Side-chain swaps in a minibinder against fungal glutathione peroxidase

The starting design is a 68-residue minibinder that rests its second and third helices against a fungal glutathione peroxidase. The structures here are predicted, and every verdict on binding is computed from their interfaces rather than measured.

Target: MFSYIQTSLFSRTSPTLFSWFTTTASSSTPSQAQLISMAAKDIVEKAISENKIAIFSKSWCPYCKKAKTLLSQEYDAQTVVFELDEREDGGAIQNYLLERDGQRTVPNIFIGQKHIGGCDDVFTKHKKGEIAALLK

Starting binder: MLELIKRLYRRLRPSRRVSPRARRAFYELFYQIYFYLGGGYDPEFVAEMQEDMQEVEEEERAYRAAAQ

In silico complex, binder last:
Amino acid sequence: MFSYIQTSLFSRTSPTLFSWFTTTASSSTPSQAQLISMAAKDIVEKAISENKIAIFSKSWCPYCKKAKTLLSQEYDAQTVVFELDEREDGGAIQNYLLERDGQRTVPNIFIGQKHIGGCDDVFTKHKKGEIAALLK
Amino acid sequence: MLELIKRLYRRLRPSRRVSPRARRAFYELFYQIYFYLGGGYDPEFVAEMQEDMQEVEEEERAYRAAAQ
Repeated sequence: MFSYIQTSLFSRTSPTLFSWFTTTASSSTPSQAQLISMAAKDIVEKAISENKIAIFSKSWCPYCKKAKTLLSQEYDAQTVVFELDEREDGGAIQNYLLERDGQRTVPNIFIGQKHIGGCDDVFTKHKKGEIAALLK
Repeated sequence: MLELIKRLYRRLRPSRRVSPRARRAFYELFYQIYFYLGGGYDPEFVAEMQEDMQEVEEEERAYRAAAQ
């Protein structure tokens, strides 16, 4: 496969295509770190886009339990929960979330495709009655 | 009372020479104490504790990956 830079491309007169192809071919295989990072992005964005509530959580975290309990008891909405400490890709997901929205901590909560924040943020919006509008 | 918990955490925090299992036990214990006894929520301190725990999680993941 990667020998495709060979004589057939050399016979072309388009040095721009050859140069682009050679450079791309040299770095065309994503590293394992790049593949993991790309997969984490896909997981996060799919979770946020396909669900009304997405909760990125850790199983040992009592603030995560508190937020999950509030949202499950008060709202009947399609919800996905990721326990990042129980996943091998949990670190990659958490790194992507930090890059995406600037939040390193859990719980990291999305409602209506909008980044809400942590436990305090969701409780504040709940007390203000703002979550129902986000779930439309 | 919450300030005392924060001071004890920072004073007693184990060094990286301590095994990941022992450090995890310490961080989980203080996190639960702060949550259940304090009733307060200092986001900077919570983030500090979570960063310590995440460091252990990353070490454990790297160890498992190397063992494969």

Binder helix 2 covers the target's largely nonpolar stretch from Trp60 to Tyr63, while helix 3 makes mostly polar contacts with nearby loops. Each candidate applies one or more swaps to the template, meaning the best binder so far.

Candidate 1 is F35Y, at a phenylalanine lying against target Pro62 and Tyr63. The swap is predicted to be neutral, so the template stays. Tyrosine keeps both contacts, suggesting that its hydroxyl adds little. Elsewhere, binder Glu51 stops packing against target Arg104.

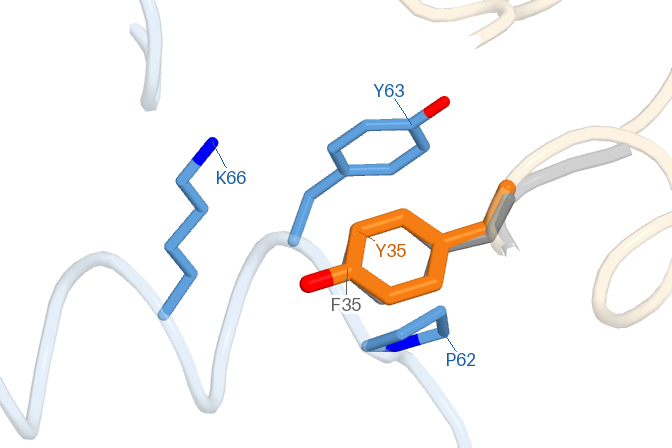
F35Y, with the old side chain gray, the new one orange, and target Pro62, Tyr63 and Lys66 blue. Dashes in these pictures mark polar contacts in a single prediction; the text goes by what most predictions agree on, which may be fewer bonds.

Candidate 2, F35A+E57D, removes that ring and shortens binder Glu57, which forms a salt bridge with target Lys58 and a hydrogen bond with target Trp60. Predicted affinity decreases. No reliable binding arrangement emerges, so lost nonpolar surface and reduced reach are both only possible causes.

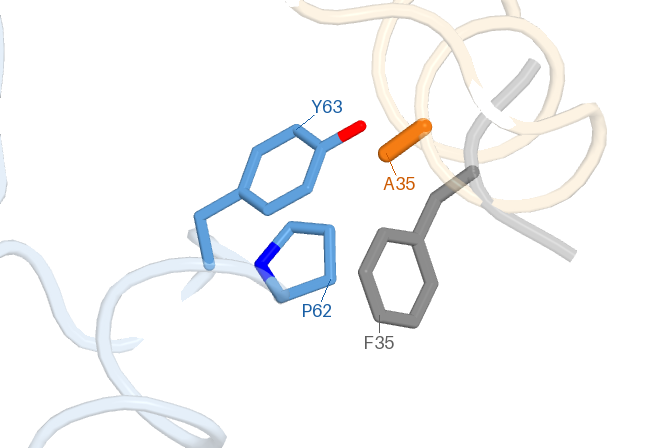
F35A beside target Pro62 and Tyr63.

Candidate 3, Y31F+E57D, combines the same shortening with removal of the hydroxyl from binder Tyr31, which covers target Trp60, Cys61, Pro62 and Tyr63. The pair is predicted to be deleterious. The binder's placement is again uncertain, and the shared E57D is a suspect, though it is not isolated.

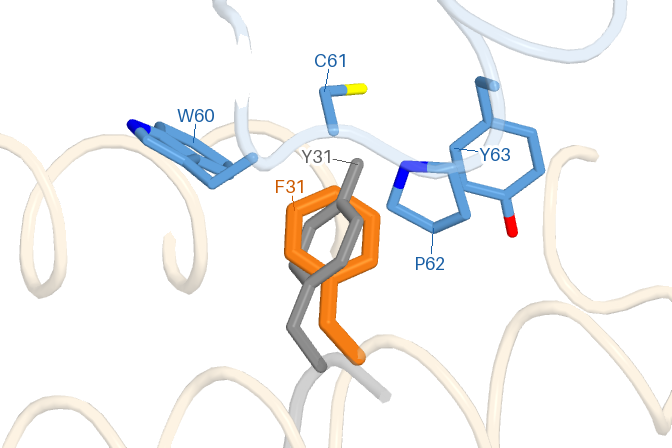
Y31F with target Trp60, Cys61, Pro62 and Tyr63.

Candidate 4, Y31S, trades that broadly contacting tyrosine for a small serine. Predicted affinity increases, and this becomes the template. Serine only grazes target Trp60 and Pro62, but binder Glu28 now meets target Trp60, and binder Phe35 reaches target Lys66. The helix may settle differently, letting neighbors make up for the missing ring.

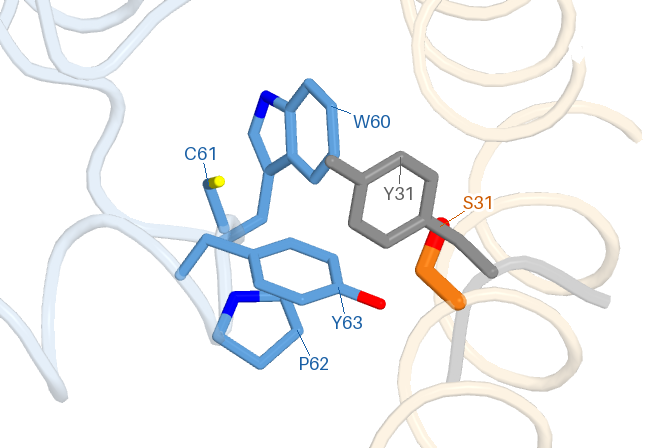
Y31S facing target Trp60 through Tyr63.

Candidate 5 is E28Q+Q54N. Binder Glu28 rests on target Trp60, and binder Gln54 hydrogen-bonds to target Gln94. The combination is predicted to be beneficial, and both swaps join the template. Gln28 keeps the tryptophan contact without a charge, while the shorter Asn54 bonds to target Lys58. Either could account for the gain.

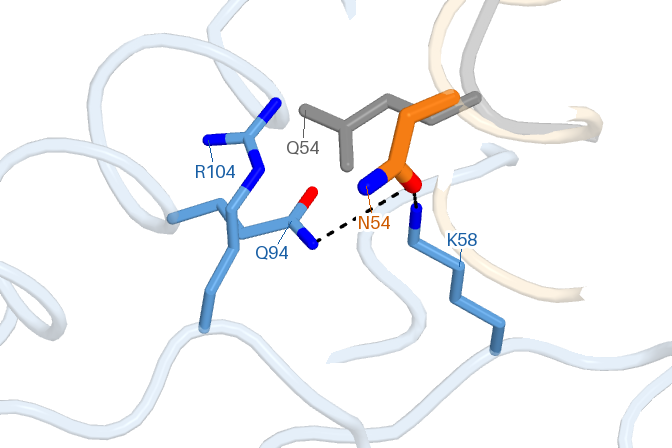
Q54N among target Lys58, Gln94 and Arg104.

Candidate 6, R21K, changes a helix 2 arginine with no lasting target contact. Predicted affinity is essentially unchanged, and the template stays. Lysine finds no partner either, as seems reasonable for a conservative swap outside the interface.

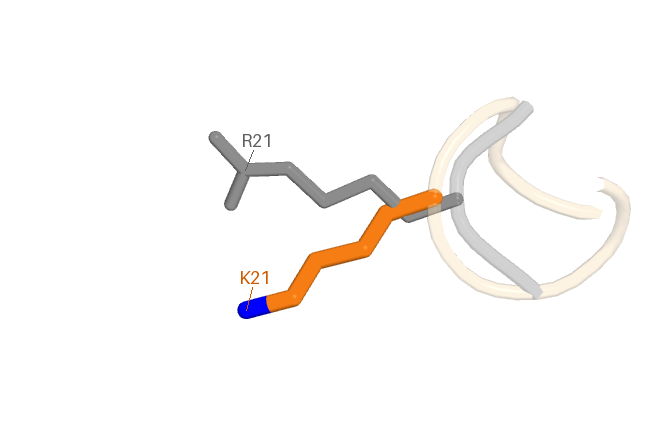
R21K, with no target residue near enough to draw.

Candidate 7, S31Y+F35Y, replaces the lightly touching serine and the phenylalanine lying against target Pro62, Tyr63 and Lys66. Predicted affinity decreases. Binder Tyr31 regains its original contacts, but position 35 loses target Lys66. The two tyrosines may fit poorly together, and restored contacts evidently do not guarantee a gain.

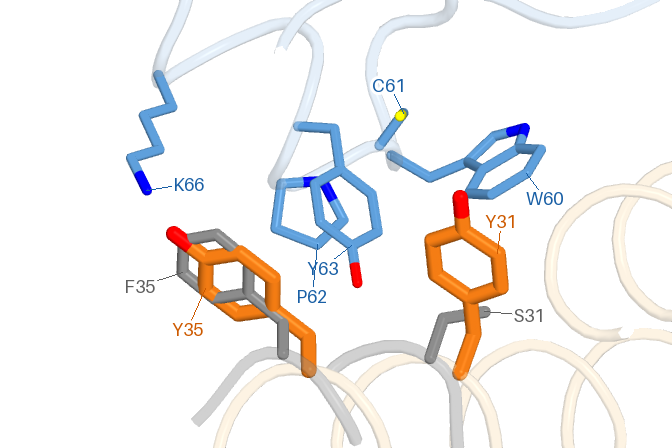
S31Y+F35Y with target Trp60 through Tyr63 and Lys66.

Candidate 8 is V46E+E57D. Binder Val46 touches target Tyr63, while binder Glu57 bonds to target Lys58 and Trp60 and also leans on Asp85. The pair is predicted to be strongly deleterious. Asp57 keeps both bonds but loses the packing, Glu46 sits near target Asp120, and binder Gln32 loses its hydrogen bond to the target Trp60 backbone. Repulsion between Glu46 and that aspartate probably contributes.

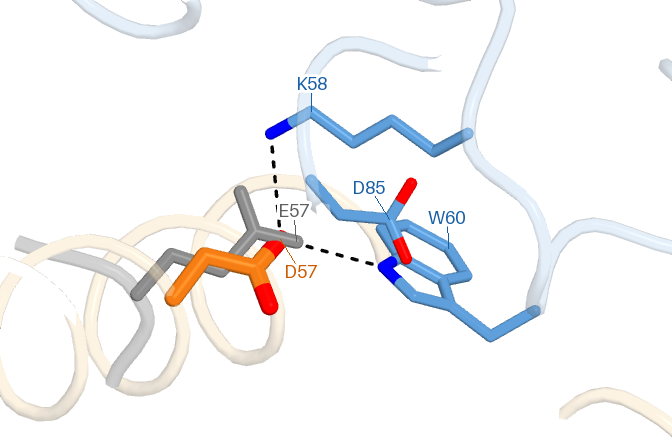
E57D near target Lys58, Trp60 and Asp85.

Candidate 9, M53W+E57D, enlarges the methionine resting on target Trp60 and again shortens the glutamate paired with target Lys58. Predicted affinity decreases sharply. The binder cannot be placed reliably, so crowding by the bulky indole, on top of the shorter acid, is only a guess.

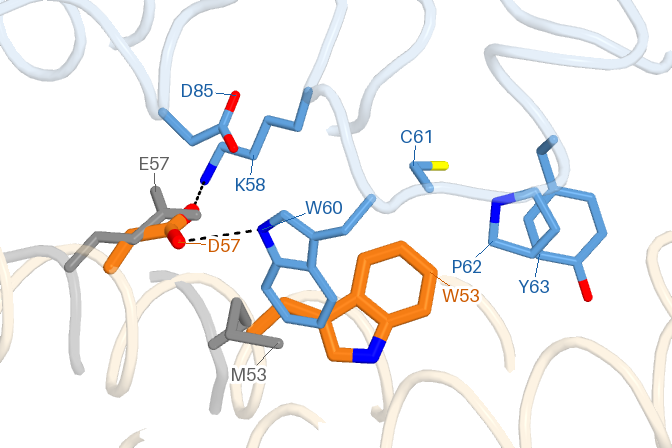
M53W+E57D with target Lys58, Trp60 through Tyr63, and Asp85.

Candidate 10, G39K+E57M, changes the same glutamate and a loop glycine whose backbone hydrogen-bonds to target Tyr63. A large decrease in predicted affinity follows, with no dependable geometry. Methionine cannot form the salt bridge, and the loop may also need glycine's flexibility.

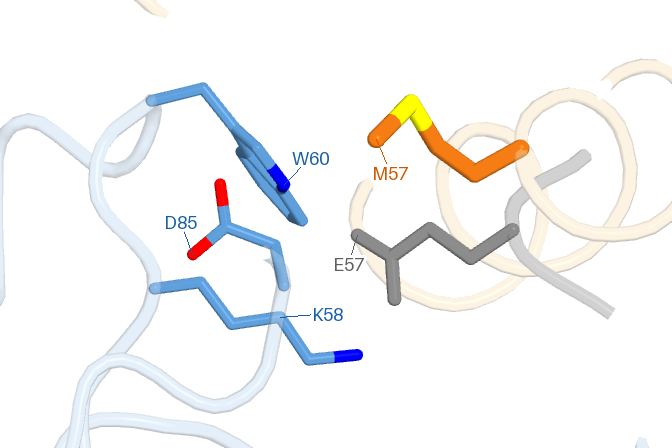
E57M beside target Lys58, Trp60 and Asp85.

Candidate 11, Y34M+E57F, replaces a tyrosine that skims target Tyr63, along with the glutamate linking target Lys58 and Trp60. This is predicted to be highly deleterious. The contacts are unresolved, but a nonpolar ring can supply neither of the glutamate's polar bonds, which plausibly matters.

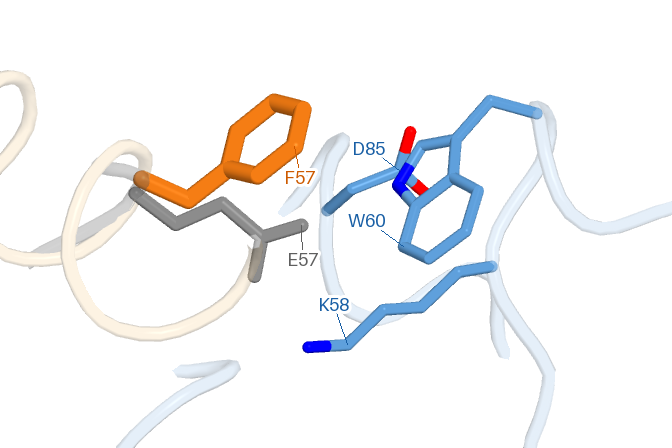
E57F laid onto the earlier design's pose, with target Lys58, Trp60 and Asp85.

Candidate 12 is Q50M+R64N. Binder Gln50 lies against target Thr105 and hydrogen-bonds to the backbone of target Val106, while binder Arg64 forms a salt bridge with target Glu88. Predicted affinity decreases steeply, and the docking becomes uncertain. Methionine lacks the amide and asparagine lacks the charge, so both interactions are probably lost.

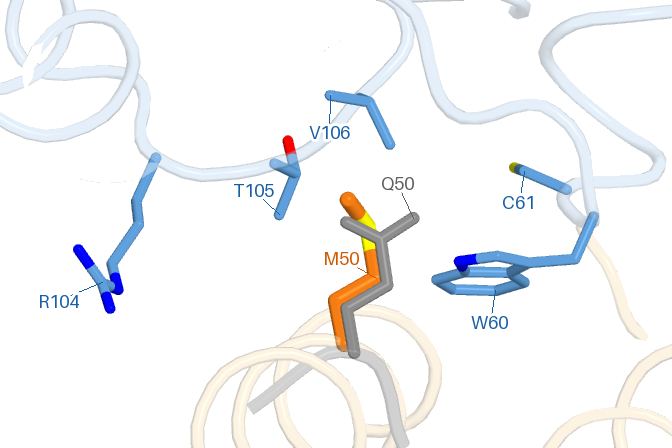
Q50M laid onto the earlier design's pose, with target Trp60, Cys61 and Arg104 through Val106.

Candidate 13, S31Y+Y34E, alters two light contacts: binder Ser31 with target Trp60 and Pro62, and binder Tyr34 with target Tyr63. The pair is predicted to be beneficial and enters the template. Tyr31 again covers target Trp60 through Tyr63. Glu34 both packs against and hydrogen-bonds to target Tyr63, which binder Tyr41 now touches too. Since tyrosine at 31 fared worse than serine earlier, Glu34 is the likelier source of the gain, but no candidate separates them.

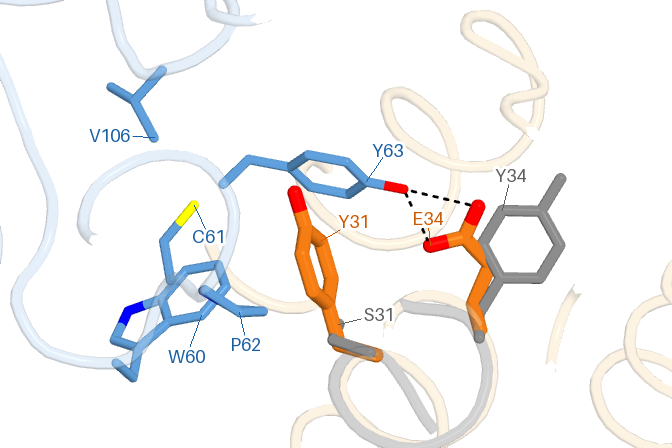
S31Y+Y34E with target Trp60 through Tyr63 and Val106.

Candidate 14, Y31F+Q32R, changes that restored tyrosine and the glutamine touching target Pro62. Predicted affinity increases, making this the template. Phe31 keeps only target Trp60, and Arg32 has no consistent partner. The contacts do not explain the improvement.

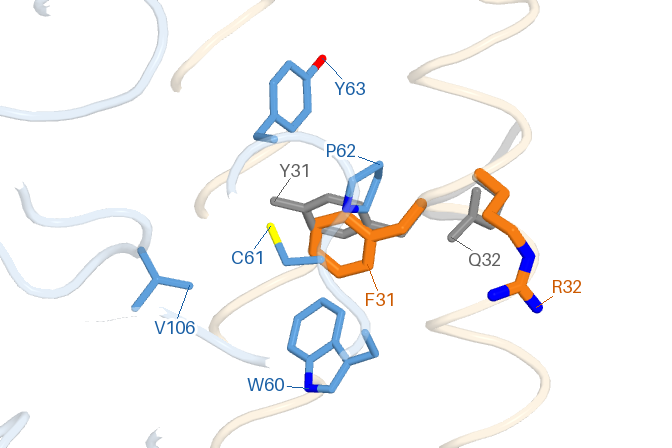
Y31F+Q32R near target Trp60 through Tyr63 and Val106.

Candidate 15 is Q50H alone, at the glutamine holding target Thr105 and the Val106 backbone. It is predicted to be strongly deleterious. Histidine touches both residues but lacks the hydrogen bond here, suggesting that a rigid ring substitutes poorly for the flexible amide.

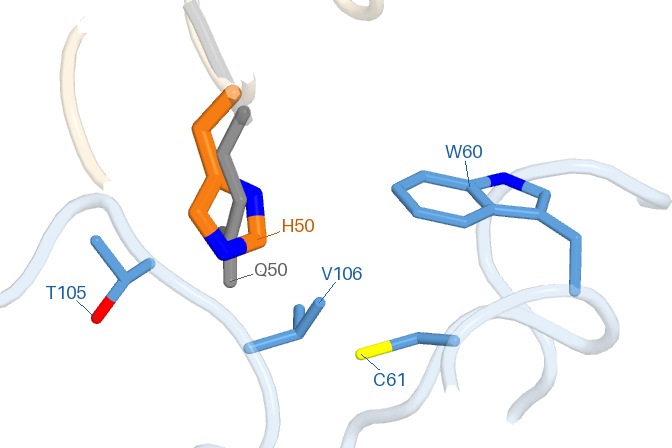
Q50H with target Trp60, Cys61, Thr105 and Val106.

Candidate 16, E34Y+V46M, replaces two partners of target Tyr63, the hydrogen-bonding glutamate and the compact valine. Predicted affinity decreases greatly. Tyr34 only brushes that ring, Met46 still touches it, and binder Phe31 gains target Cys61. The lost hydrogen bond is a likely cause, though the longer methionine may contribute.

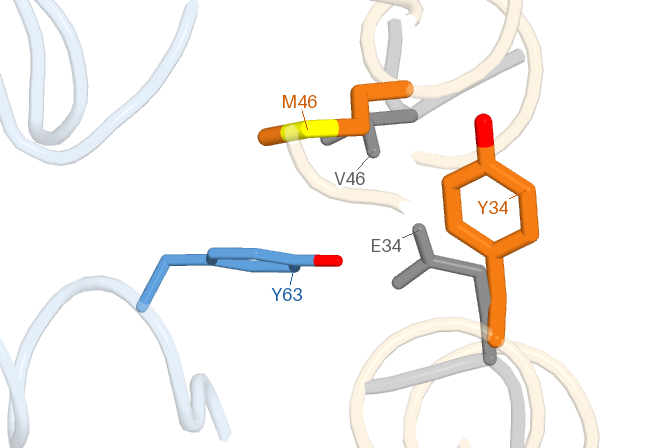
E34Y+V46M around target Tyr63.

Candidate 17, Q50H+R64H, changes the glutamine bonded to target Val106 and the arginine paired with target Glu88. Together they are predicted to be very deleterious. His50 packs without the backbone bond, and His64 hardly reaches its partner. Q50H alone already causes a large drop, so the cost of the missing salt bridge is unclear.

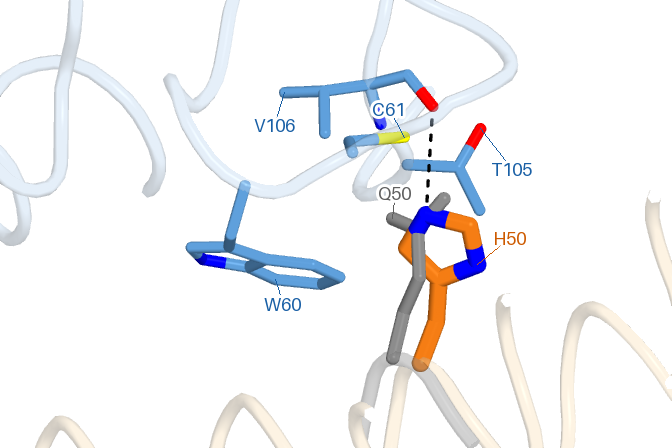
Q50H beside target Trp60, Cys61, Thr105 and Val106.

Candidate 18, Q50H+E51D, changes that glutamine and the glutamate that lies along target Arg104 in a salt bridge. There is a large decrease in predicted affinity. Asp51 keeps the bridge without the packing, and target Tyr63 loses its hydrogen bond to binder Glu34 and its contact with binder Val46. His50 does make the backbone bond this time, so that bond alone seems insufficient, and overall fit probably matters too.

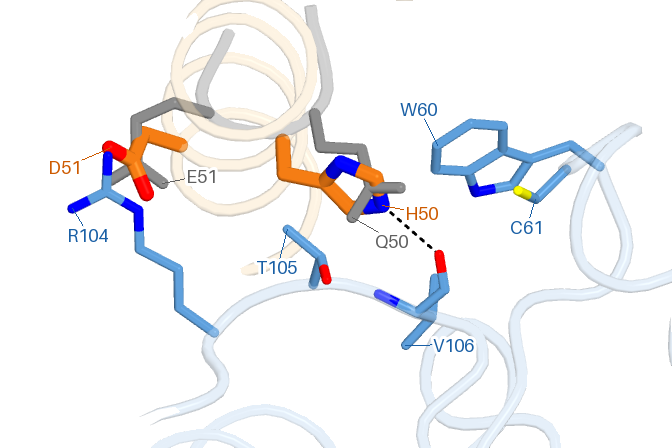
Q50H+E51D with target Trp60, Cys61 and Arg104 through Val106.

The best design overall is candidate 14, carrying E28Q+Y31F+Q32R+Y34E+Q54N. Its predicted affinity is far above that of the start, and its interface is modelled with confidence.

Final binder: MLELIKRLYRRLRPSRRVSPRARRAFYQLFFRIEFYLGGGYDPEFVAEMQEDMNEVEEEERAYRAAAQ

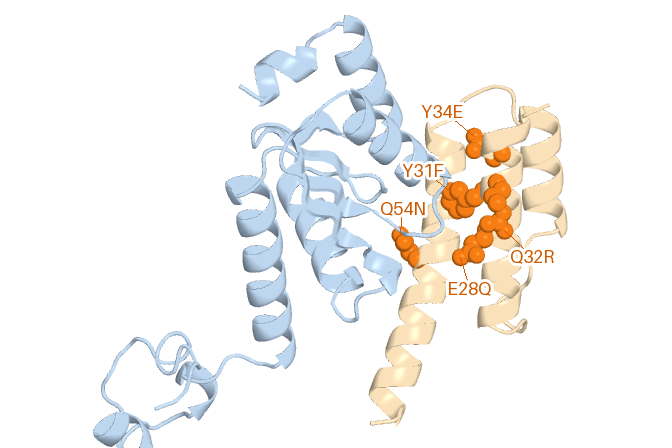
The final complex, with the target pale blue, the binder pale orange, and side chains that differ from the start as orange spheres.

Against this target, the predictions favor nonpolar cover for the Trp60 to Tyr63 stretch, flanked by well-placed polar groups. Binder Gln28, Phe31 and Met53 surround target Trp60, although the preferred size at 31 seems to depend on its neighbors. An aromatic ring at 35 covers target Pro62 and Tyr63, and that tyrosine also takes a hydrogen bond from binder Glu34 and packing from binder Tyr41 and Val46.

Along helix 3, the predictions favor glutamine at 50 for the target Val106 backbone, glutamate at 51 for target Arg104, and asparagine at 54 for target Lys58 and Gln94. They also favor glutamate at 57 for target Lys58 and Trp60: every candidate replacing it fares worse, though none changes it alone. Binder Arg61, never varied, bonds to the backbone of target Leu84 and Arg87, and binder Arg64 pairs with target Glu88.

The clearest thing to avoid is histidine at 50. On the weaker evidence of paired swaps, the predictions also disfavor an acid at 46 near target Asp120, tryptophan at 53, alanine at 35, and giving up the glutamate at 34 or 57.